# Substitutions in a nanobody designed against a Rho guanine nucleotide exchange factor 11 chimera

The target is the Rho guanine nucleotide exchange factor 11, C-X-C chemokine receptor type 2 chimera.

Target sequence: MTGLVQRCVIIQKDQHGFGFTVSGDRIVLVQSVRPGGAAMKAGVKEGDRIIKVNGTMVTNSSHLEVVKLIKSGAYVALTLLGSSTSTTL

Starting nanobody sequence: EVQLQESGGGLVQAGGSLRLSCAASGRTFSINAMGWFRQAPGKEREFVAEIRWSSGRTYYADSVKGRFTISRDNAKNTVYLQMNSLKPEDTAVYYCAAELIGSVDDYYWGQGTQVTVSS

Co-folded model of the target and the binder:
């Protein structure tokens, strides 16, 4: 069984920030996640697609636009679209 | 540890053109993306244009498509915004932004340059 799973995570910035990077042109993906960082602890995984930032749809947003929204506060709520249940590989 | 310096703003009549520049200095080897945002009085800072450093792909806000062109000079670590067919609603402070490779937390702003379009 395969498919994409949508989920929401809340990341609280720590003293080293949120602890992830993003990539993509029209589809913004989590590129890397810092080991032991806030994003990893919140369950963010490489390859997750960012669908919403703080409830705002970003599926037609640029990379810099998405990053601006993420940095707007001390925490961020992300709606993520991840790989299917196979993320348990 | 990246400094961004905008230039090229000014007063221009509607229908006119301006070219903005943003030069990056400091840890420029790590640049992932650069772009432009703008903020009109009493409004939130809004996205204008972006160029991705590795691919060279460009992105524009719907309000500026066909009128504005973003480009870059890799050797100078400089990004440009060519603004054509300017309208009074383009009046704003234009900010350069850069994101460095490593995390979303390495995101930098310039000081801004004023663009005023008179009718």
């Amino acid at each position: 069984m395969t498919g994409l799973v949508q989920r929401c995570v809340i990341i609280q910035k720590d003293q080293h920030g949120f602890g992830f990077t993003v990539s993509g042109d029209r589809i913004v993906l989590v590129q890397s996640v810092r080991p032991g960082g806030a994003a990893m602890k919140a369950g963010v995984k490489e390859g997750d697609r960012i669908i919403k930032v703080n409830g705002t749809m970003v599926t037609n947003s640029s990379h810099l636009e998405v990053v601006k929204l993420i940095k707007s506060g001390a925490y961020v709520a992300l709606t993520l679209l991840g790989s299917s249940t196979s993320t348990t590989l | 540890e990246v400094q961004l310096q905008e230039s090229g703003g000014g007063l221009v009549q509607a229908g006119g053109s301006l070219r903005l520049s943003c030069a990056a200095s400091g840890r420029t080897f790590s640049i992932n993306a650069m772009g432009w945002f703008r903020q009109a009085p009493g409004k939130e800072r809004e996205f204008v244009a972006e160029i991705r450093w590795s691919s060279g792909r460009t992105y524009y806000a719907d309000s500026v498509k066909g009128r504005f062109t973003i480009s870059r000079d890799n050797a100078k670590n400089t990004v440009y915004l060519q603004m054509n067919s300017l309208k009074p609603e383009d009046t704003a402070v234009y900010y350069c932004a850069a994101e460095l490779i490593g995390s979303v937390d390495d995101y930098y702003w310039g000081q801004g340059t004023q663009v005023t379009v008179s009718s």

Nothing here is measured: all structures and effects on binding are a model's predictions.

(1) The starting nanobody is the first template. Changing G to D at position 102 and D to T at position 105, both in CDR3, seems to hurt predicted binding. Neither version has a reliable pose, so contacts cannot explain the loss or assign it to one substitution. Both are dropped.

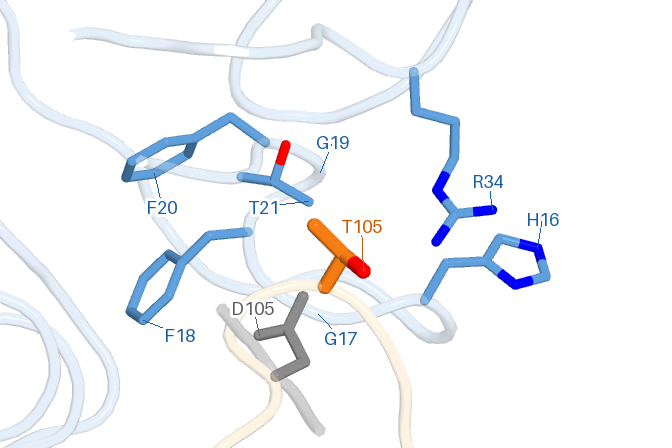
D to T at position 105 near target H16 to T21, with the old side chain gray, the new one orange and target residues blue. Dashes in these pictures mark polar contacts in a single prediction; a bond that most other predictions lack is treated as absent in the text.

(2) This design changes S to A at position 103 in CDR3. The predicted outcome is a loss of affinity. A hydroxyl is removed, but with no settled pose its role is unknown. S103 stays.

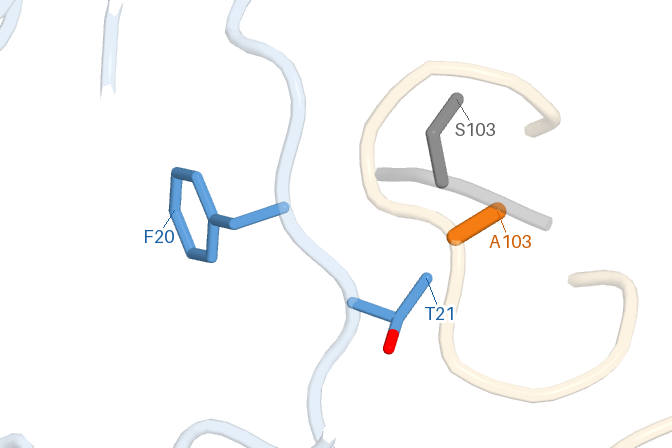
S to A at position 103, beside target F20 and T21.

(3) With G to N at position 35 in CDR1, the binder is expected to bind about as before. Adding a small polar side chain leaves its placement on the target unresolved, and the template keeps G35.

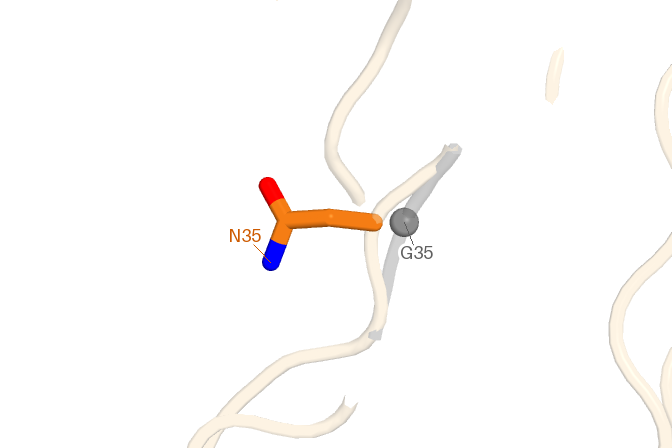
G to N at position 35, with the old binder laid onto the new pose and no target residue near enough to draw.

(4) Changing S to N at position 55 in CDR2 seems to do little to predicted binding. One neutral polar group replaces another, and neither design docks reliably. The template is unchanged.

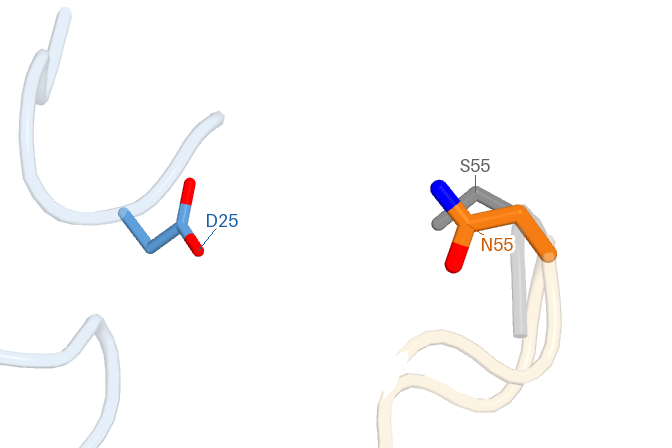
S to N at position 55, near target D25.

(5) For Y to F at position 59 in CDR2, the prediction is essentially no change in affinity. The ring loses its hydroxyl, but the pose remains uncertain, so this says little about that group's value in a formed interface. Y59 is retained.

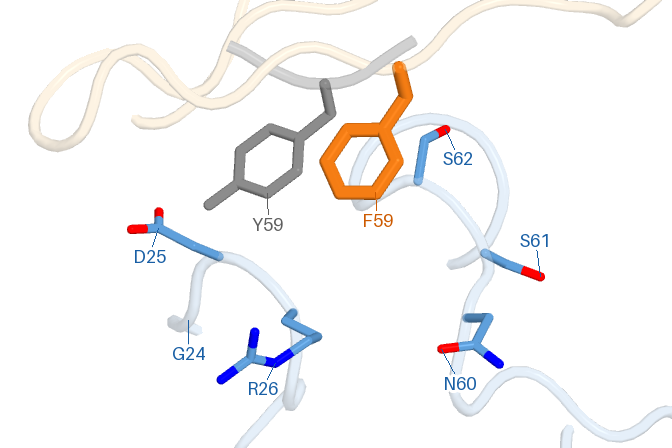
Y to F at position 59, near target G24 to R26 and N60 to S62.

(6) With Y to F at position 107 in CDR3, the binder is predicted to bind far more readily. A well-defined pose appears, in which F107 rests against L64, V67, K68 and K71 of a target helix and its backbone hydrogen bonds to K71. Leucine, valine and the lysines' hydrocarbon stems offer a nonpolar surface, which plausibly suits a bare ring better than one whose hydroxyl needs water or a polar partner. This design becomes the template.

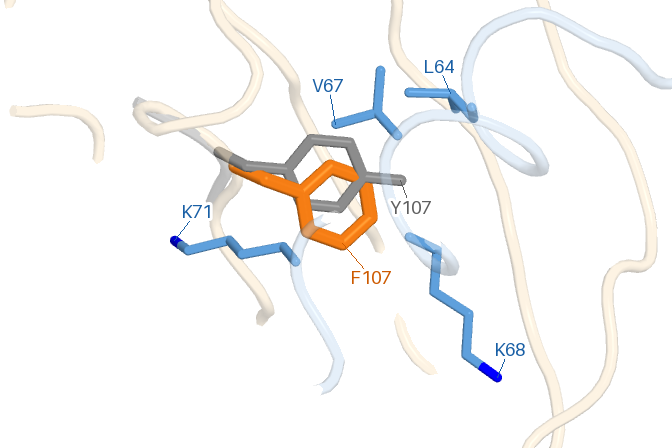
Y to F at position 107, with target L64, V67, K68 and K71.

(7) Changing D to E at position 105 appears to weaken modelled binding. D105 lies against target loop residues G17 and F18 and hydrogen bonds to the backbone of F18 and G19. E105 keeps these contacts except the bond to G19. Binder G102 also loses its backbone bond to target V22, and binder V104 its packing on target F18. The charge is the same, so the extra length probably displaces CDR3. D105 stays.

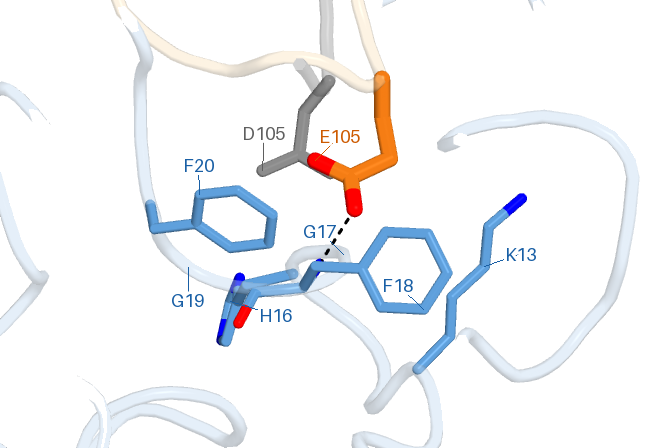
D to E at position 105, near target K13 and H16 to F20.

(8) For S to T at position 103, the predicted outcome is a large loss of affinity. S103 only grazes target F20, T21 and V67, and T103 still brushes the first two. Its neighbors change more: G102 loses its backbone bond to target V22, V104 trades target F18 for V67, and D105 loses its bond to target G19 while its backbone gains one to K71. The branched side chain may disturb how CDR3 lies along the target strand. It is not kept.

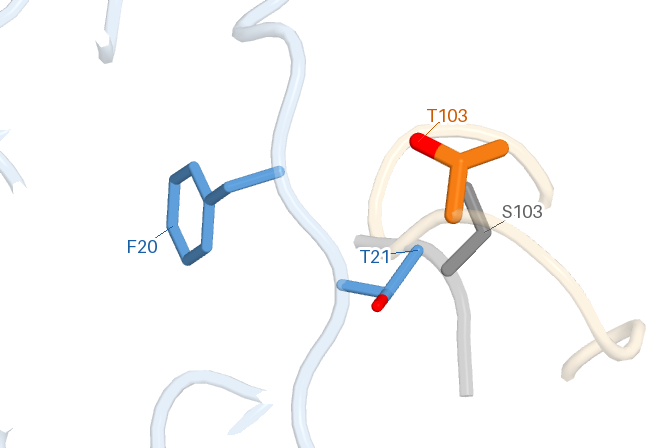
S to T at position 103, beside target F20 and T21.

(9) With S to F at position 103, the binder is expected to bind far less readily. The serine's light contacts give way to a complex with no dependable pose. Together with the threonine result, this suggests little room for added bulk. The template keeps S103.

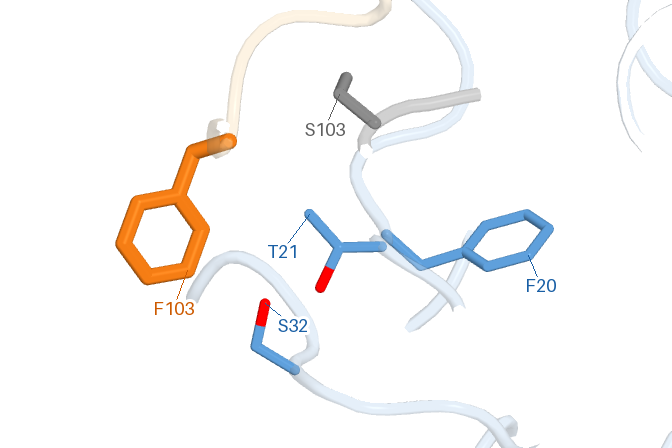
S to F at position 103, laid onto the earlier pose near target F20, T21 and S32.

(10) Changing G to R at position 35 and A to Y at position 97, in CDR1 and CDR3, seems to hurt predicted binding badly. Both original residues just reach target L64, and the new design cannot be placed reliably. Large side chains may crowd the target helix or the nanobody's own fold, although neither substitution is isolated. Both are dropped.

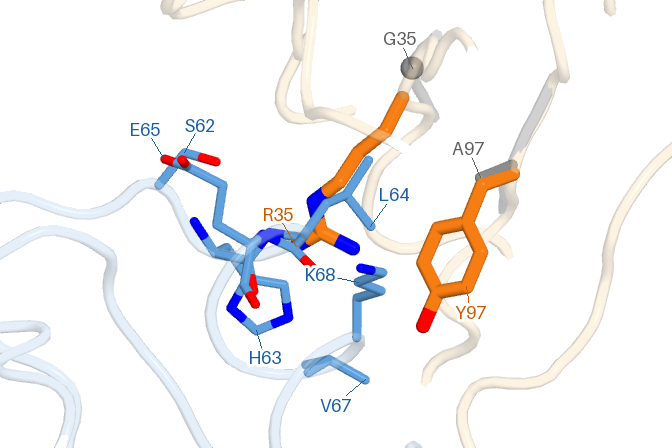
G to R at position 35 and A to Y at position 97, laid onto the earlier pose near target L64 and its neighbors.

(11) This design changes A to S at position 33 in CDR1 and D to E at position 106 in CDR3. The predicted outcome is a gain of affinity. Residue 33 sits against target L64 before and after, while residue 106 has no lasting target contact in either form. The contacts neither explain the gain nor show which substitution supplies it. Both enter the template.

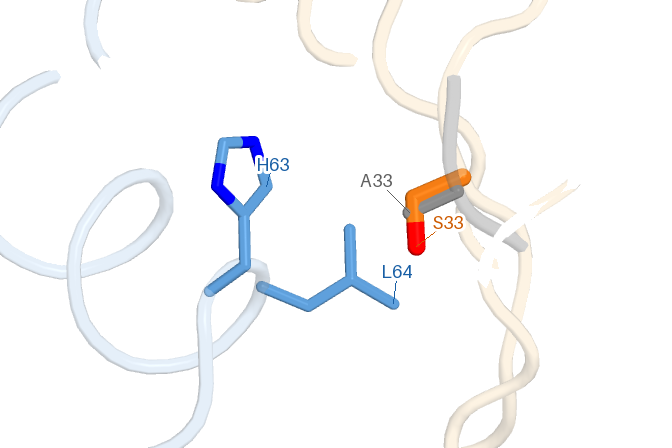
A to S at position 33, beside target H63 and L64.

(12) With G to L at position 102, the binder is predicted to bind much less readily. The backbone hydrogen bond to target V22 survives, but binder N32 loses its bond to target H63. Glycine may allow a close approach or a backbone shape that leucine strains. G102 stays.

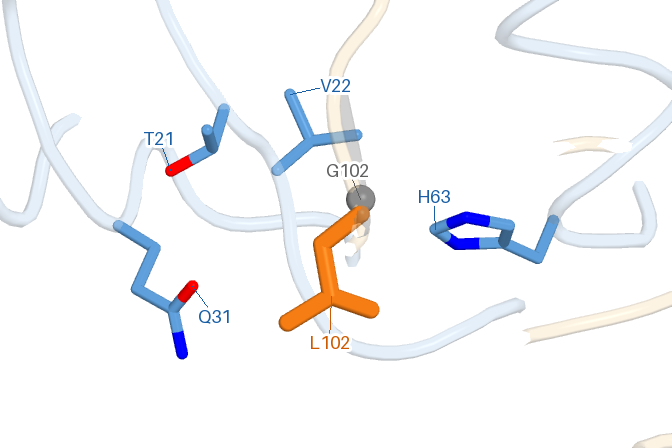
G to L at position 102, near target T21, V22, Q31 and H63.

(13) Changing S to G at position 103 and F to Y at position 107 appears to damage computed binding severely. The template's defined pose, with F107 against the target helix, is lost. The restored hydroxyl is a likely contributor given design 6, though glycine could also loosen CDR3. Neither substitution is kept.

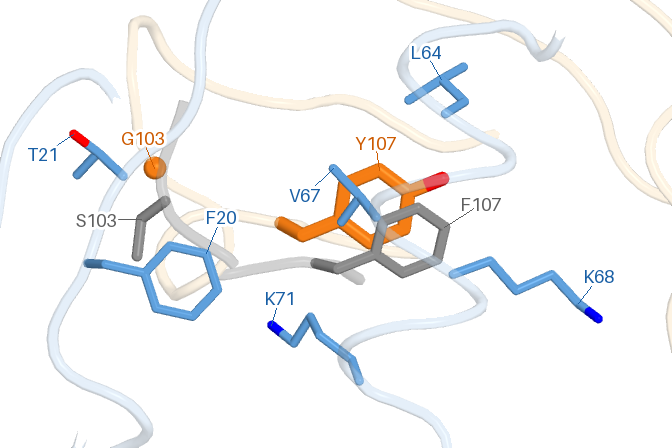
S to G at position 103 and F to Y at position 107, with target F20, T21, L64, V67, K68 and K71.

(14) For G to P at position 35, the prediction is a large loss of affinity. G35 makes only glancing contact with target L64, yet with proline no clear pose remains. Proline restricts the backbone and lacks an amide hydrogen, so it may distort the nanobody's fold here. The template is unchanged.

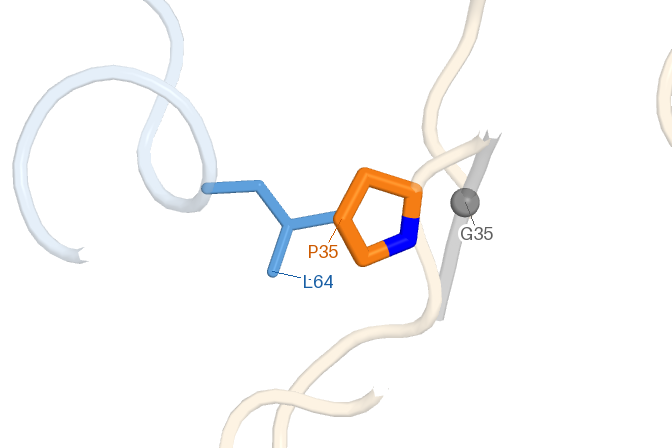
G to P at position 35, laid onto the earlier pose beside target L64.

(15) With E to D at position 99 and F to Y at position 107, both in CDR3, the binder is expected to bind far less readily. In the template, E99 hydrogen bonds to target H63 and lies against H63 and V67, on the helix that F107 also covers. The new design has no reliable pose. Tyrosine alone might account for this, so the effect of shortening residue 99 is unknown. Both substitutions are dropped.

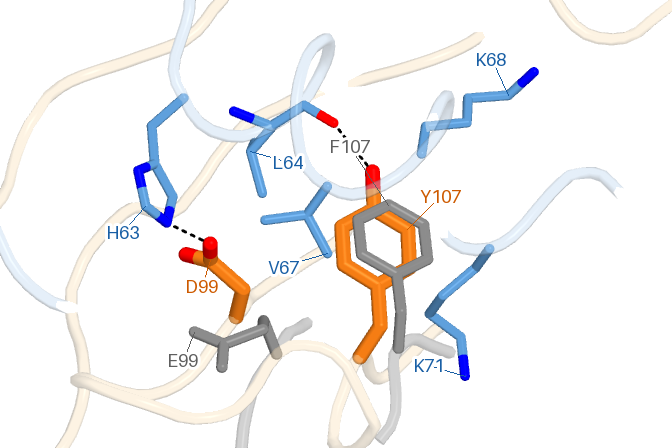
E to D at position 99 and F to Y at position 107, with target H63, L64, V67, K68 and K71.

(16) Changing E to L at position 99 seems to help predicted binding. Leucine gives up the contacts with target H63 but still packs against V67, perhaps sparing the cost of burying a charge beside a nonpolar residue. CDR2 also gains contacts: E50 meets target S62, R52 hydrogen bonds to the backbone of target G24, and R57 leans on target D25. In exchange, V104 loses packing on target V22, and D105 on target F18. L99 enters the template.

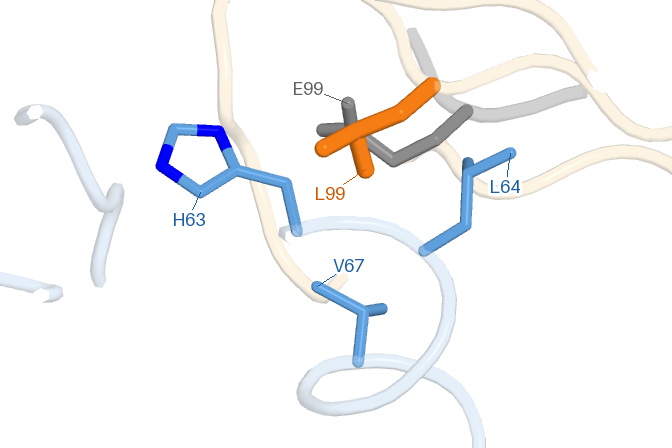
E to L at position 99, near target H63, L64 and V67.

(17) For I to R at position 101 in CDR3, the predicted outcome is a gain of affinity. Either side chain only skims target T21 and Q31. Elsewhere, binder E50 loses packing on target H63, and binder Y59 its bond to the backbone of target D25. These contacts do not explain the gain, though arginine may suit a partly exposed site better than isoleucine. R101 is kept.

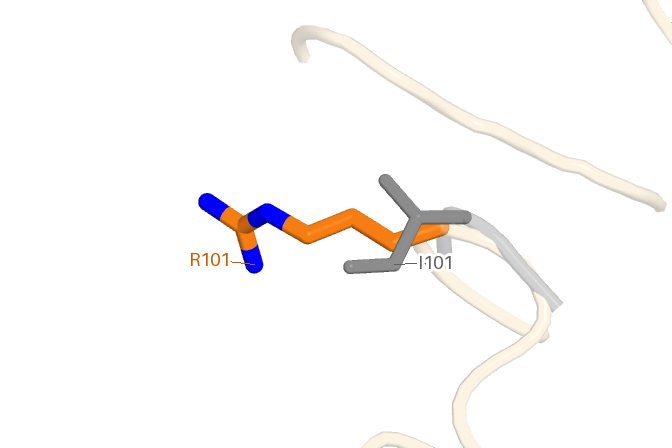
I to R at position 101, with no target residue near enough to draw.

Design 17 is the best overall, with a confidently modelled interface and far better predicted binding than the start. It carries A to S at position 33, E to L at 99, I to R at 101, D to E at 106 and Y to F at 107.

Final sequence: EVQLQESGGGLVQAGGSLRLSCAASGRTFSINSMGWFRQAPGKEREFVAEIRWSSGRTYYADSVKGRFTISRDNAKNTVYLQMNSLKPEDTAVYYCAALLRGSVDEFYWGQGTQVTVSS

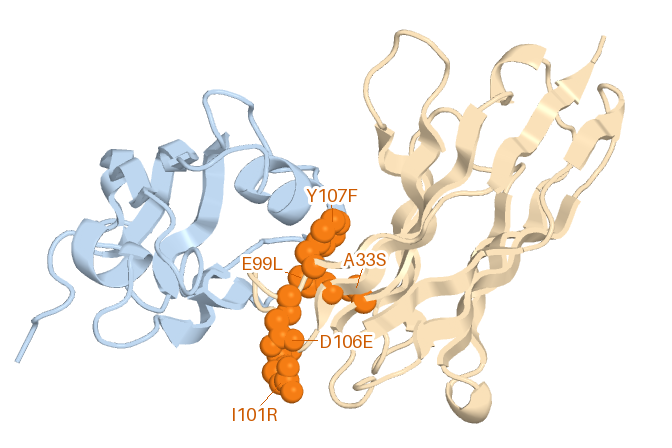
The final complex, with the target pale blue, the binder pale orange and side chains that differ from the start as orange spheres.

The predictions favor a binder that covers the target helix around L64 and V67 with nonpolar side chains, above all phenylalanine at 107, supported by leucine at 99. Framework residues F37, R45, F47 and W109 extend this coverage across target S62, L64, E65 and K68, although none is varied here.

Along the target strand and adjoining loop, they favor glycine at 102, serine at 103 and the short acid aspartate at 105, which bonds to the backbone of target F18 and G19. Binder G102 and V104 pair backbone to backbone with target V22 and F20, while the V104 side chain sits among target F18, F20, V67 and I70. CDR2 supplies polar contacts: E50 bonds to target S62 and the backbone of H63 and L64, R52 to the backbone of target G24, and Y59 to target D25, which also forms a salt bridge with binder R57. Binder R101 and the pair S33 and E106 are favored for less clear reasons.

The predictions argue against tyrosine at 107, leucine at 102, alanine, threonine or phenylalanine at 103, glutamate at 105, proline at 35, and bulky residues placed together at 35 and 97. Even positions with only faint target contact, such as 35 and 103, can carry a large predicted penalty when changed.